# What makes a better minibinder for a DUF892 family protein?

The binder covers a mostly helical surface of its target, a DUF892 family protein from Thermoprotei. Nonpolar side chains lie on this surface among charged ones, many of them acidic.

Target sequence: MTKETPEPYAIYRLMEELEEIMGHHDSMLKALRAACIKVKKGSGSTGLVERRIQKARSIRGKMLMNLKAMERFAEHLDNELALEVSAMMIYIEMSATKDEKRYLTIAKKILGERGLQIDIEQDLDELEEIAEFARKISEKLAGRN

Starting design, a 74-residue minibinder: SKSSGKKILKAMRKFAKGFENASKEELEDFLEEFEEEFKEVAGPDVSSEAVVKALKRMYRFFIRRFFNNDDDDE

The predicted pose of the binder on its target:
């Protein structure tokens, strides 16, 4: 018999996981930016920039998986948890995804100037989807009775 | 509670837009302004403590943008 009833603390685990994901995401974007600056100055490694891009993709995937799980709980959160989750959704929509779009665009430009072409179109599309998903969760939480 | 939730969301989004473009010093000023605005939107269904907790969470995430890239063994 599998576990069928959600644990009363499942939402807290999702929130803790998301907070860790968001922290790792921010740290990786700062590292990506720093790697790009070094390449621009002639002292950096384009291989490191590429590895940072791949890591950002991995972290973004975990973020999306968490958001999908979080959305399932949206209608059942108490009002205090709904506020906490909304704060996280707003940050993702208005800061985290926009920062990644900016740094990926910068990375593409810097790598391109060094003869390395990368395709970020799918990344940009996915970031827009994540931003819209986070917005929908926060709007859903605000409209509950 | 529905009206209160929408007002709170609107205020949170307003301050997130301000936080997005703020310097570190402006972000601290926005936190003070943010607390004052939320006094006006708190109601019987949402305690002021819960509102302050959500505000501090937003602040913690946005302030991270100004930390150096030293991750300390992560």
């Amino acid at each position: 018999m599998t576990k069928e009833t959600p644990e009363p603390y499942a939402i807290y685990r999702l929130m803790e996981e998301l907070e860790e994901i968001m922290g790792h995401h921010d740290s990786m974007l700062k590292a990506l930016r720093a790697a790009c600056i070094k390449v621009k100055k002639g002292s950096g490694s384009t291989g490191l920039v590429e590895r940072r891009i791949q890591k950002a993709r991995s972290i973004r995937g975990k973020m999306l998986m968490n958001l999908k799980a979080m959305e399932r709980f949206a209608e059942h959160l108490d009002n205090e948890l709904a506020l906490e989750v909304s704060a996280m959704m707003i940050y993702i929509e208005m800061s985290a995804t926009k920062d990644e779009k900016r740094y990926l665009t910068i990375a593409k430009k810097i790598l391109g100037e060094r003869g390395l072409q990368i395709d970020i179109e799918q990344d940009l599309d996915e970031l827009e989807e994540i931003a819209e998903f986070a917005r929908k969760i926060s709007e859903k939480l605000a409209g509950r009775n | 509670s529905k009206s209160s939730g929408k007002k709170i969301l609107k205020a949170m989004r307003k301050f997130a837009k301000g936080f997005e473009n703020a310097s570190k010093e402006e972000l601290e000023d926005f936190l003070e302004e943010f607390e004052e605005e939320f006094k006006e939107v708190a109601g019987p269904d949402v305690s002021s403590e819960a509102v302050v907790k959500a505000l501090k969470r937003m602040y913690r995430f946005f302030i991270r943008r100004f930390f150096n890239n030293d991750d300390d063994d992560e």

Every structure and binding outcome here is computed from models of the complex, and none is measured.

The binder's first helix lies against target I90, M94 and the stretch around A142, while its third helix covers target residues including L83, A87 and Y91. All mutations are in the binder. Each variant is made from the working design, meaning the best so far, and replaces it only if predicted to bind better.

## 1. Positions 65 and 71

Binder R65 only grazes target D26, K30, S95 and D99, and D71, in the tail, has no steady contact. If you tried R to K at position 65 and D to S at position 71, what outcome would you anticipate?

A predicted improvement, and both mutations carry forward. K65 forms a hydrogen bond with target S95 and a salt bridge with D99, and binder M58 gains contact with target I90. S71 stays free, so the better fit of lysine seems the likelier cause.

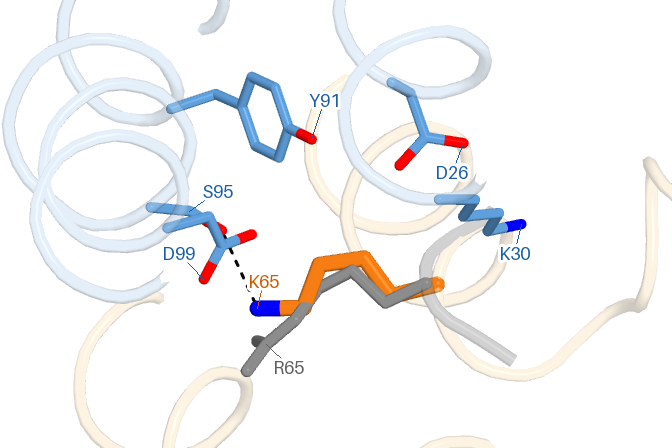
R to K at position 65, with the old side chain gray, the new one orange, and target D26, K30, Y91, S95 and D99 blue. These views use one predicted model apiece and draw its polar contacts as dashes; a bond that most other predictions lack is treated as absent in the text.

## 2. Positions 2 and 69

Binder K2, in the first helix, rests on target G143 and N145, while tail residue N69 brushes target K30. Is K to R at position 2, with N to Q at position 69, an upgrade?

No, a predicted downgrade. The variant cannot be placed reliably on the target, so no contacts explain why these conservative changes hurt.

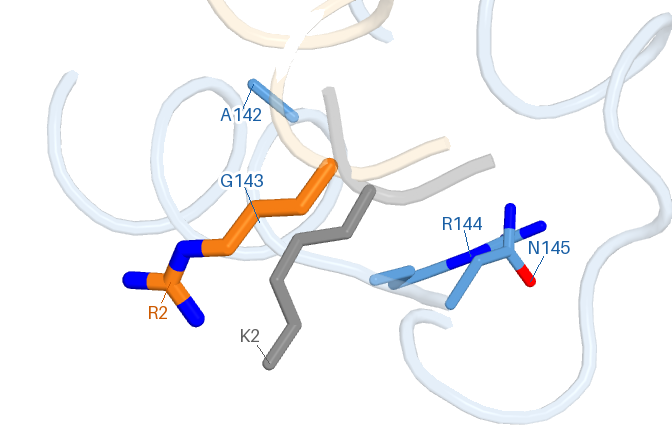
K to R at position 2, beside target A142, G143, R144 and N145.

## 3. Positions 9 and 65

Binder L9, in the first helix, nestles against target I90, S138, E139 and A142, and K65 holds target S95 and D99. What do L to R at position 9 and K to P at position 65 do to affinity?

They sharply reduce predicted affinity, leaving no trustworthy pose. Either could be responsible: arginine puts charge on a partly nonpolar patch, while proline removes lysine's bonding group and may distort the third helix.

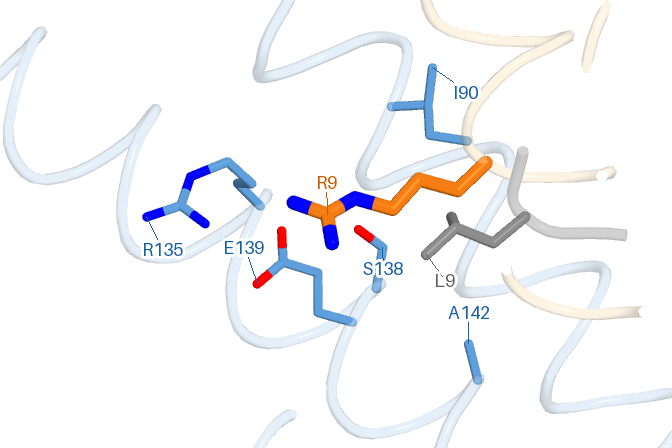
L to R at position 9, with the variant laid onto the earlier pose, near target I90, S138, E139 and A142.

## 4. Positions 6 and 64

Binder K6 skims target A142, and R64, in the third helix, has a backbone hydrogen bond with target K30. Is it true, as my colleague thinks, that K to Y at position 6 with R to N at position 64 binds more poorly?

Yes, the prediction agrees. Y6 settles against target A142 and binder R13 against target R135, but N64 hardly reaches target K30, and binder F67 also loses its backbone bond there. The loosened hold on K30 may outweigh the new packing.

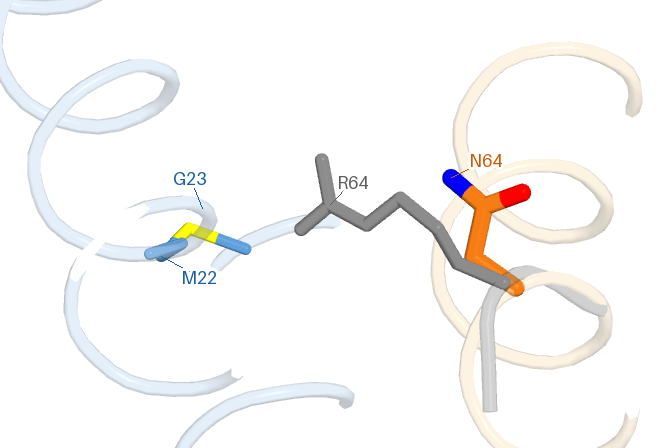
R to N at position 64, near target M22 and G23.

## 5. Positions 20 and 53

Binder E20, in the first helix, forms a salt bridge with target K98, and K53, in the third, pairs with target E80 and E84. Does E to R at position 20 with K to L at position 53 represent an improvement?

No, a large predicted regression. The pose is uncertain, but both mutations remove a complementary charge, and R20 may also repel target K98.

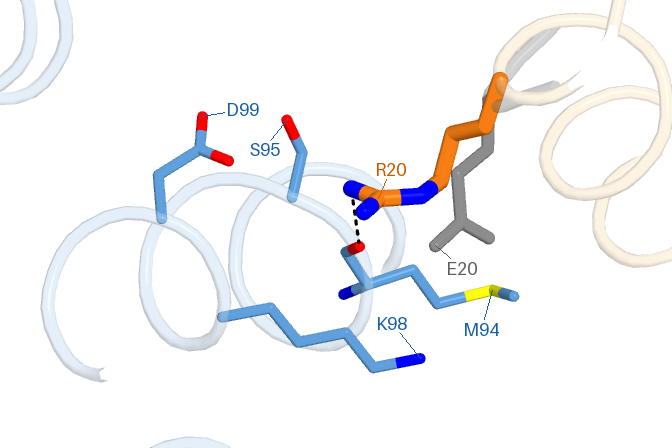
E to R at position 20, with target M94, S95, K98 and D99.

## 6. Positions 61 and 73

Binder F61, in the third helix, sits among target E19, M22, M88 and Y91, while tail residue D73 has no lasting contact. Do F to W at position 61 and D to K at position 73 strengthen the binder's hold?

No, modelled binding gets weaker. W61 loses target M88, and K73 stays unengaged. Binder K53, M58 and R64 also lose interactions with target E84, I90 and K30, respectively, suggesting that the larger ring unsettles the helix's fit.

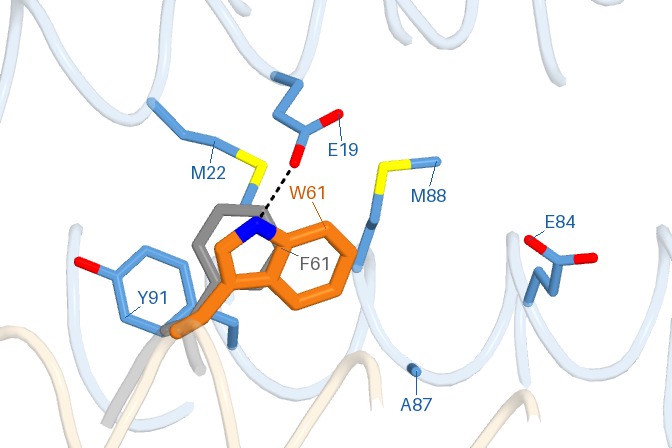
F to W at position 61, among target E19, M22, M88 and Y91.

## 7. Positions 50 and 70

Binder A50, early in the third helix, touches target E80, and tail residue D70 has no regular partner. What would you expect from A to Y at position 50 and D to E at position 70?

A decline in predicted binding, with no dependable pose. Tyrosine's rigid ring may fit poorly here, though that is conjecture.

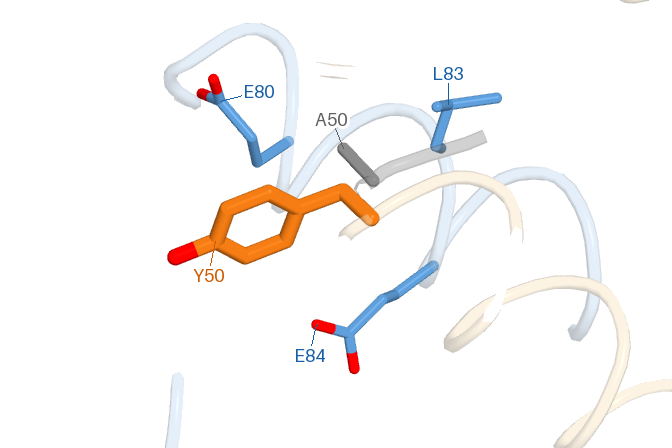
A to Y at position 50, beside target E80, L83 and E84.

## 8. Positions 50 and 64

Binder A50 lies against target E80, and R64 has its backbone bond with target K30. Is A to V at position 50, with R to S at position 64, an upgrade?

No, a steep predicted downgrade. There is no reliable complex to inspect, but both replacements favor helices less than the originals do, which could weaken the third helix.

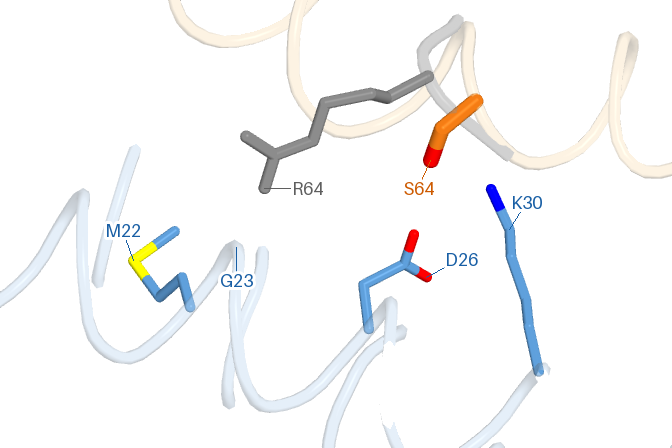
R to S at position 64, with target M22, G23, D26 and K30.

## 9. Positions 6 and 62

Binder K6 just reaches target A142, while F62, in the third helix, presses on target Y91 and S95. Excuse the basic question, but what do K to Y at position 6 and F to L at position 62 do to affinity?

They greatly reduce computed affinity, and the pose is unresolved. Losing aromatic packing against target Y91 is a plausible cause, although Y6 also appears in the weaker variant 4.

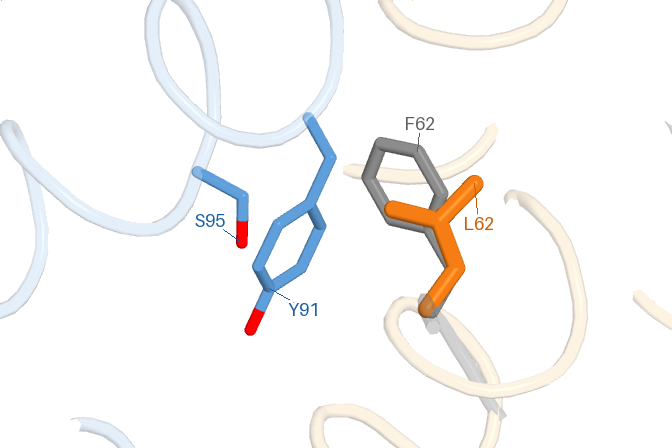
F to L at position 62, beside target Y91 and S95.

## 10. Positions 57 and 69

Binder R57, midway along the third helix, forms salt bridges with target E19 and E84 and leans on E84 and M88. Binder N69 grazes target K30. Is my colleague right that R to N at position 57 with N to D at position 69 binds more poorly?

No, it is predicted to bind far more strongly, and it becomes the working design. N57 only brushes target E84, and D69 target R33. Binder F61 gains target A87, and binder N68 meets target K30 as F67 loses its bond there. A smaller residue at 57 may let the helix seat better, though the contacts do not fully explain so large a gain.

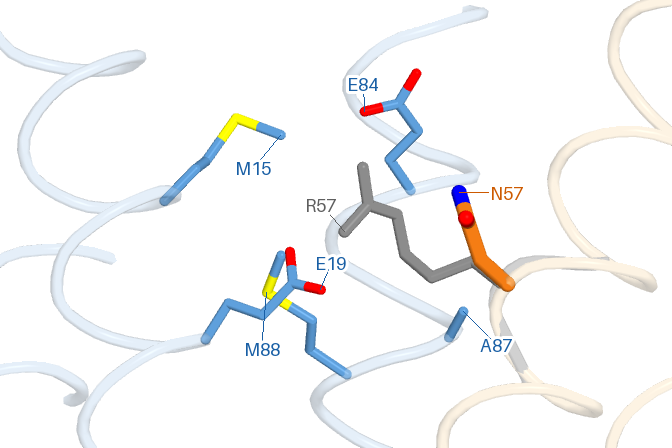
R to N at position 57, with target E19, E84, A87 and M88.

## 11. Positions 9 and 68

Binder L9 contacts target I90, S138, E139 and A142, and tail residue N68 rests on target K30. Does L to R at position 9 with N to A at position 68 improve binding?

No, it is a predicted regression. R9 bonds with target S138 and E139 but gives up I90, while A68 touches target D26 and makes a backbone bond with K30. Despite some gains elsewhere, binder D45, V46 and A50 lose their holds on target N79, L83 and E80. The new polar bonds apparently do not repay these losses.

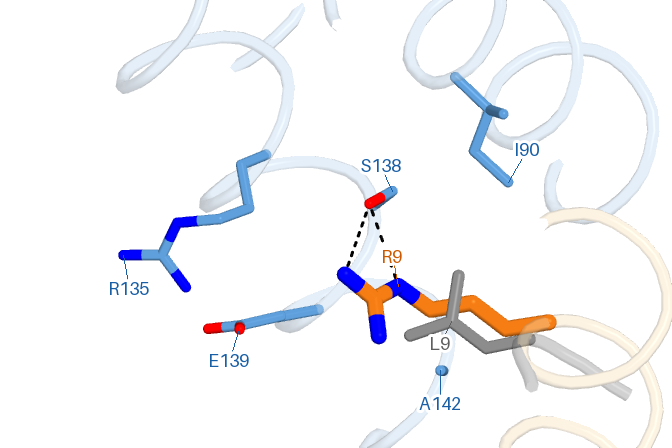
L to R at position 9, among target I90, S138, E139 and A142.

## 12. Positions 57 and 68

Binder N57 lightly touches target E84, and N68 lies on target K30. Do N to R at position 57 and N to A at position 68 tighten the binder's grip?

No, predicted binding gets much weaker. R57 recovers its salt bridges with target E19 and E84, but binder K53 loses its own with E84. A68 only skims target K30, and binder D45 and V46 lose target N79 and L83. Arginine may compete with K53, though A68 could share the blame.

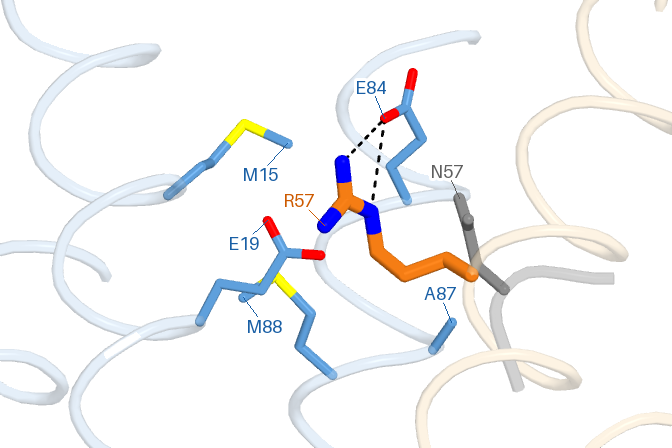
N to R at position 57, near target E19, E84, A87 and M88.

## 13. Positions 12 and 48

Binder M12, in the first helix, spans target L83, S86 and I90, while S48, in the third, has no steady contact. If you tried M to L at position 12 and S to K at position 48, what would you anticipate?

A decline in modelled binding. L12 keeps only target I90 and K48 finds no partner, although binder K65 adds a backbone bond with target K30. Branched leucine probably lacks methionine's reach.

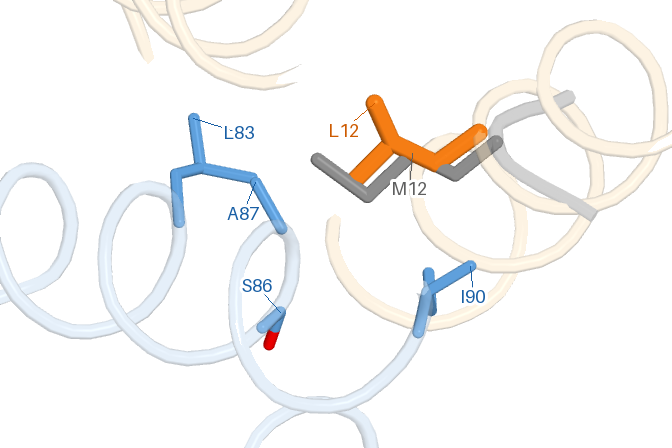
M to L at position 12, with target L83, S86, A87 and I90.

## 14. Positions 38 and 50

Binder F38, in the second helix, makes no lasting target contact, and A50 touches target E80. Is F to A at position 38, with A to M at position 50, an upgrade?

Yes, a predicted upgrade, and both mutations join the working design. M50 reaches target N79 as well as E80, A38 stays off the interface, and binder N68 loses its packing against target K30. Flexible, helix-friendly methionine may fit where tyrosine and valine seem not to, but an indirect effect of A38 remains possible.

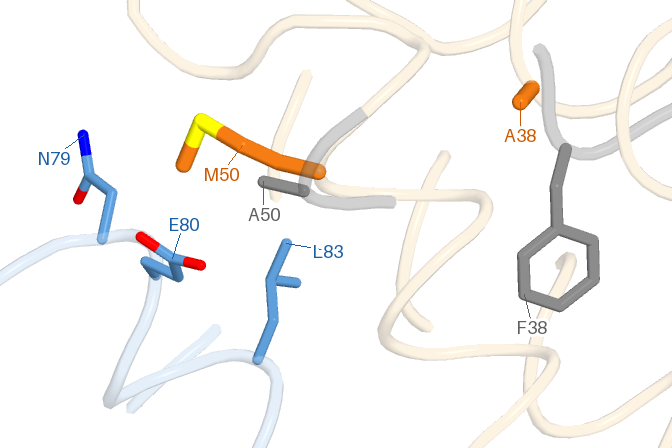
A to M at position 50 and F to A at position 38, with target N79, E80 and L83.

## 15. Positions 9 and 48

Binder L9 still sits between target I90 and the helix bearing S138, E139 and A142, and S48 has no stable partner. What do L to R at position 9 and S to K at position 48 do to affinity?

They reduce predicted affinity severely, and no convincing pose emerges. Lost leucine packing is a reasonable suspect, though K48 has also accompanied a decline before.

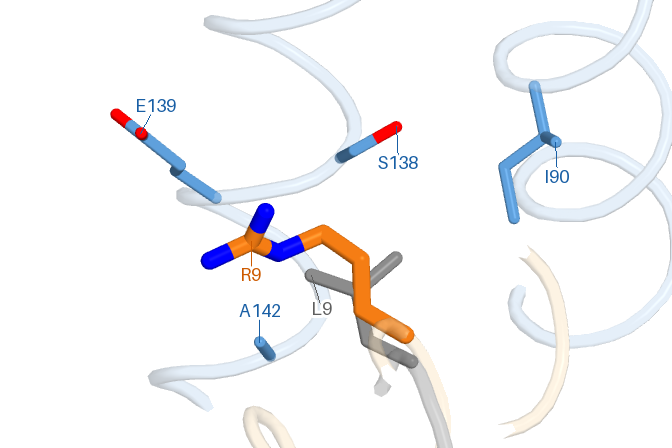
L to R at position 9, beside target I90, S138, E139 and A142.

## 16. Positions 17 and 69

Binder K17, in the first helix, grazes target M94, and D69 now brushes target K30. My colleague expects poorer binding from K to S at position 17 with D to L at position 69. Do you agree?

Yes, predicted binding is far poorer. S17 still grazes target M94, and L69 has no steady contact. Such small changes explain little, though the loss of a negative charge near target K30 and R33 may matter.

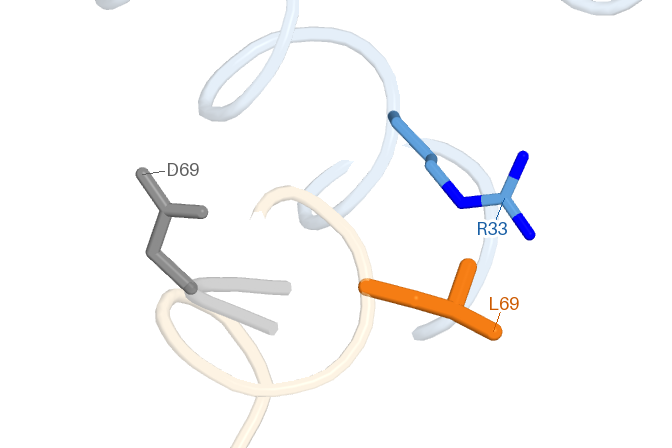
D to L at position 69, near target R33, with the old binder laid onto the new pose.

## 17. Positions 9 and 13

Binder L9 occupies its patch between target I90 and A142, while R13, a turn along, touches target I90 and pairs with E93. Does L to R at position 9 with R to K at position 13 represent an improvement?

No, a large computed regression. R9 again trades target I90 for bonds with S138 and E139, while K13 keeps arginine's partners and adds target M94. The binder shifts, and its R60 loses a salt bridge with target E19, suggesting that local changes disturb the wider fit.

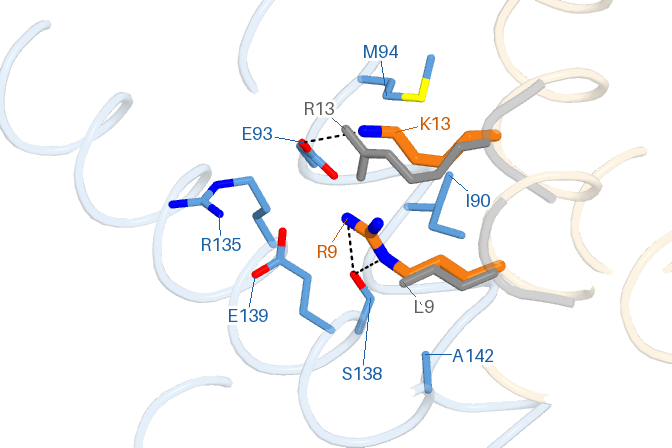
L to R at position 9 and R to K at position 13, with target I90, E93, M94, S138 and E139.

## 18. Positions 9 and 18

Binder L9 lies against target I90, S138, E139 and A142, while G18, in the same helix, is off the interface. Do L to R at position 9 and G to A at position 18 strengthen binding?

No, it is predicted to weaken greatly. R9 pairs with target E139 but loses I90 and S138, and A18 gains nothing. The binder moves, and its F61 loses target A87. A salt bridge again seems a poor substitute for leucine's packing.

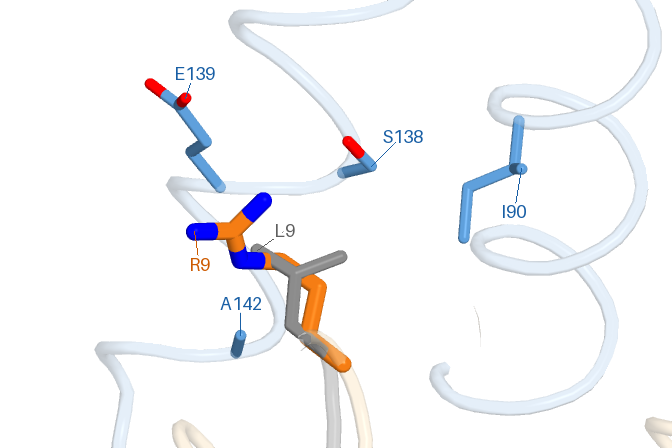
L to R at position 9, shown with target I90, S138, E139 and A142.

## 19. Positions 46 and 57

Binder V46, in the loop before the third helix, rests on target N79, and N57 skims target E84. What would you anticipate from V to K at position 46 and N to R at position 57?

A large predicted decline. R57 regains its salt bridges with target E19 and E84, but K46 and binder D45 let go of target N79, and binder F61 loses target A87. Both a loosened loop and crowding by arginine may contribute.

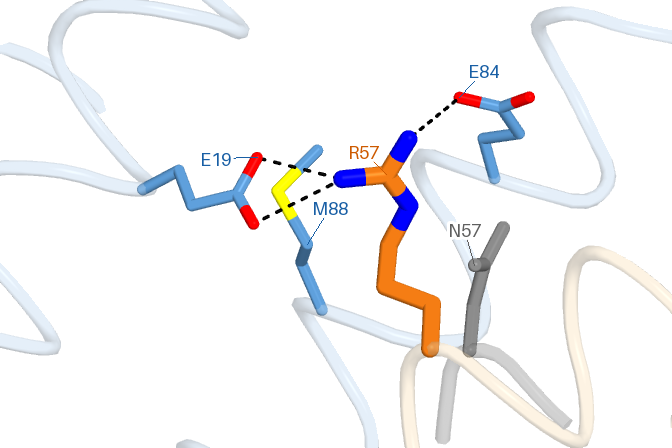
N to R at position 57, beside target E19, E84 and M88.

## Which design comes out best?

Variant 14 does, with a confidently modelled interface and far better predicted binding than the start. It carries A38, M50, N57, K65, D69 and S71.

Final sequence: SKSSGKKILKAMRKFAKGFENASKEELEDFLEEFEEEAKEVAGPDVSSEMVVKALKNMYRFFIRKFFNDDSDDE

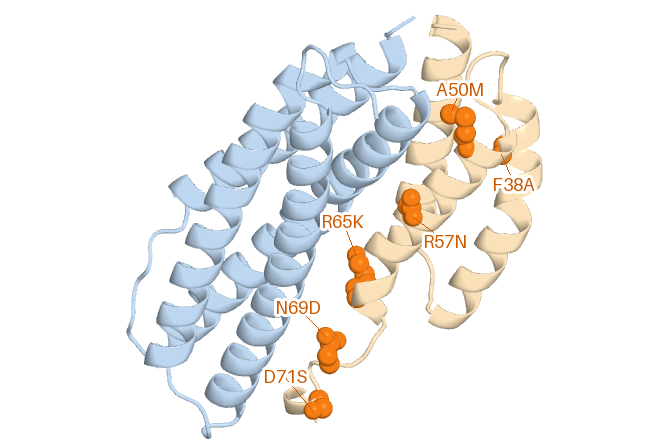
The whole final complex, with the target pale blue, the binder pale orange, and side chains that differ from the start as orange spheres.

## What does this target want from a binder?

The predictions favor nonpolar packing from two helices. In the first, binder L9, M12 and A16 cover the surface around target I90 and M94. In the third, binder A54, M58, F61 and F62 cover target L83, A87, M88 and Y91, while flexible M50 joins loop residues D45 and V46 at target N79.

Around this center, they favor complementary charges: binder R13 with target E93, K53 with target E80 and E84, R60 with target E19, and K65 with target D99. They also favor a compact residue at 57, the backbone bond between binder R64 and target K30, and perhaps an acidic residue at 69.

Because the mutations come in pairs, individual effects remain inferences. The most consistent warning is against arginine at 9 or 57, where predicted binding falls even when salt bridges form. With less support, the predictions also discourage leucine at 12 or 62, tryptophan at 61, weak helix formers at 50, 64 or 65, and removing the matched charges at 20 and 53.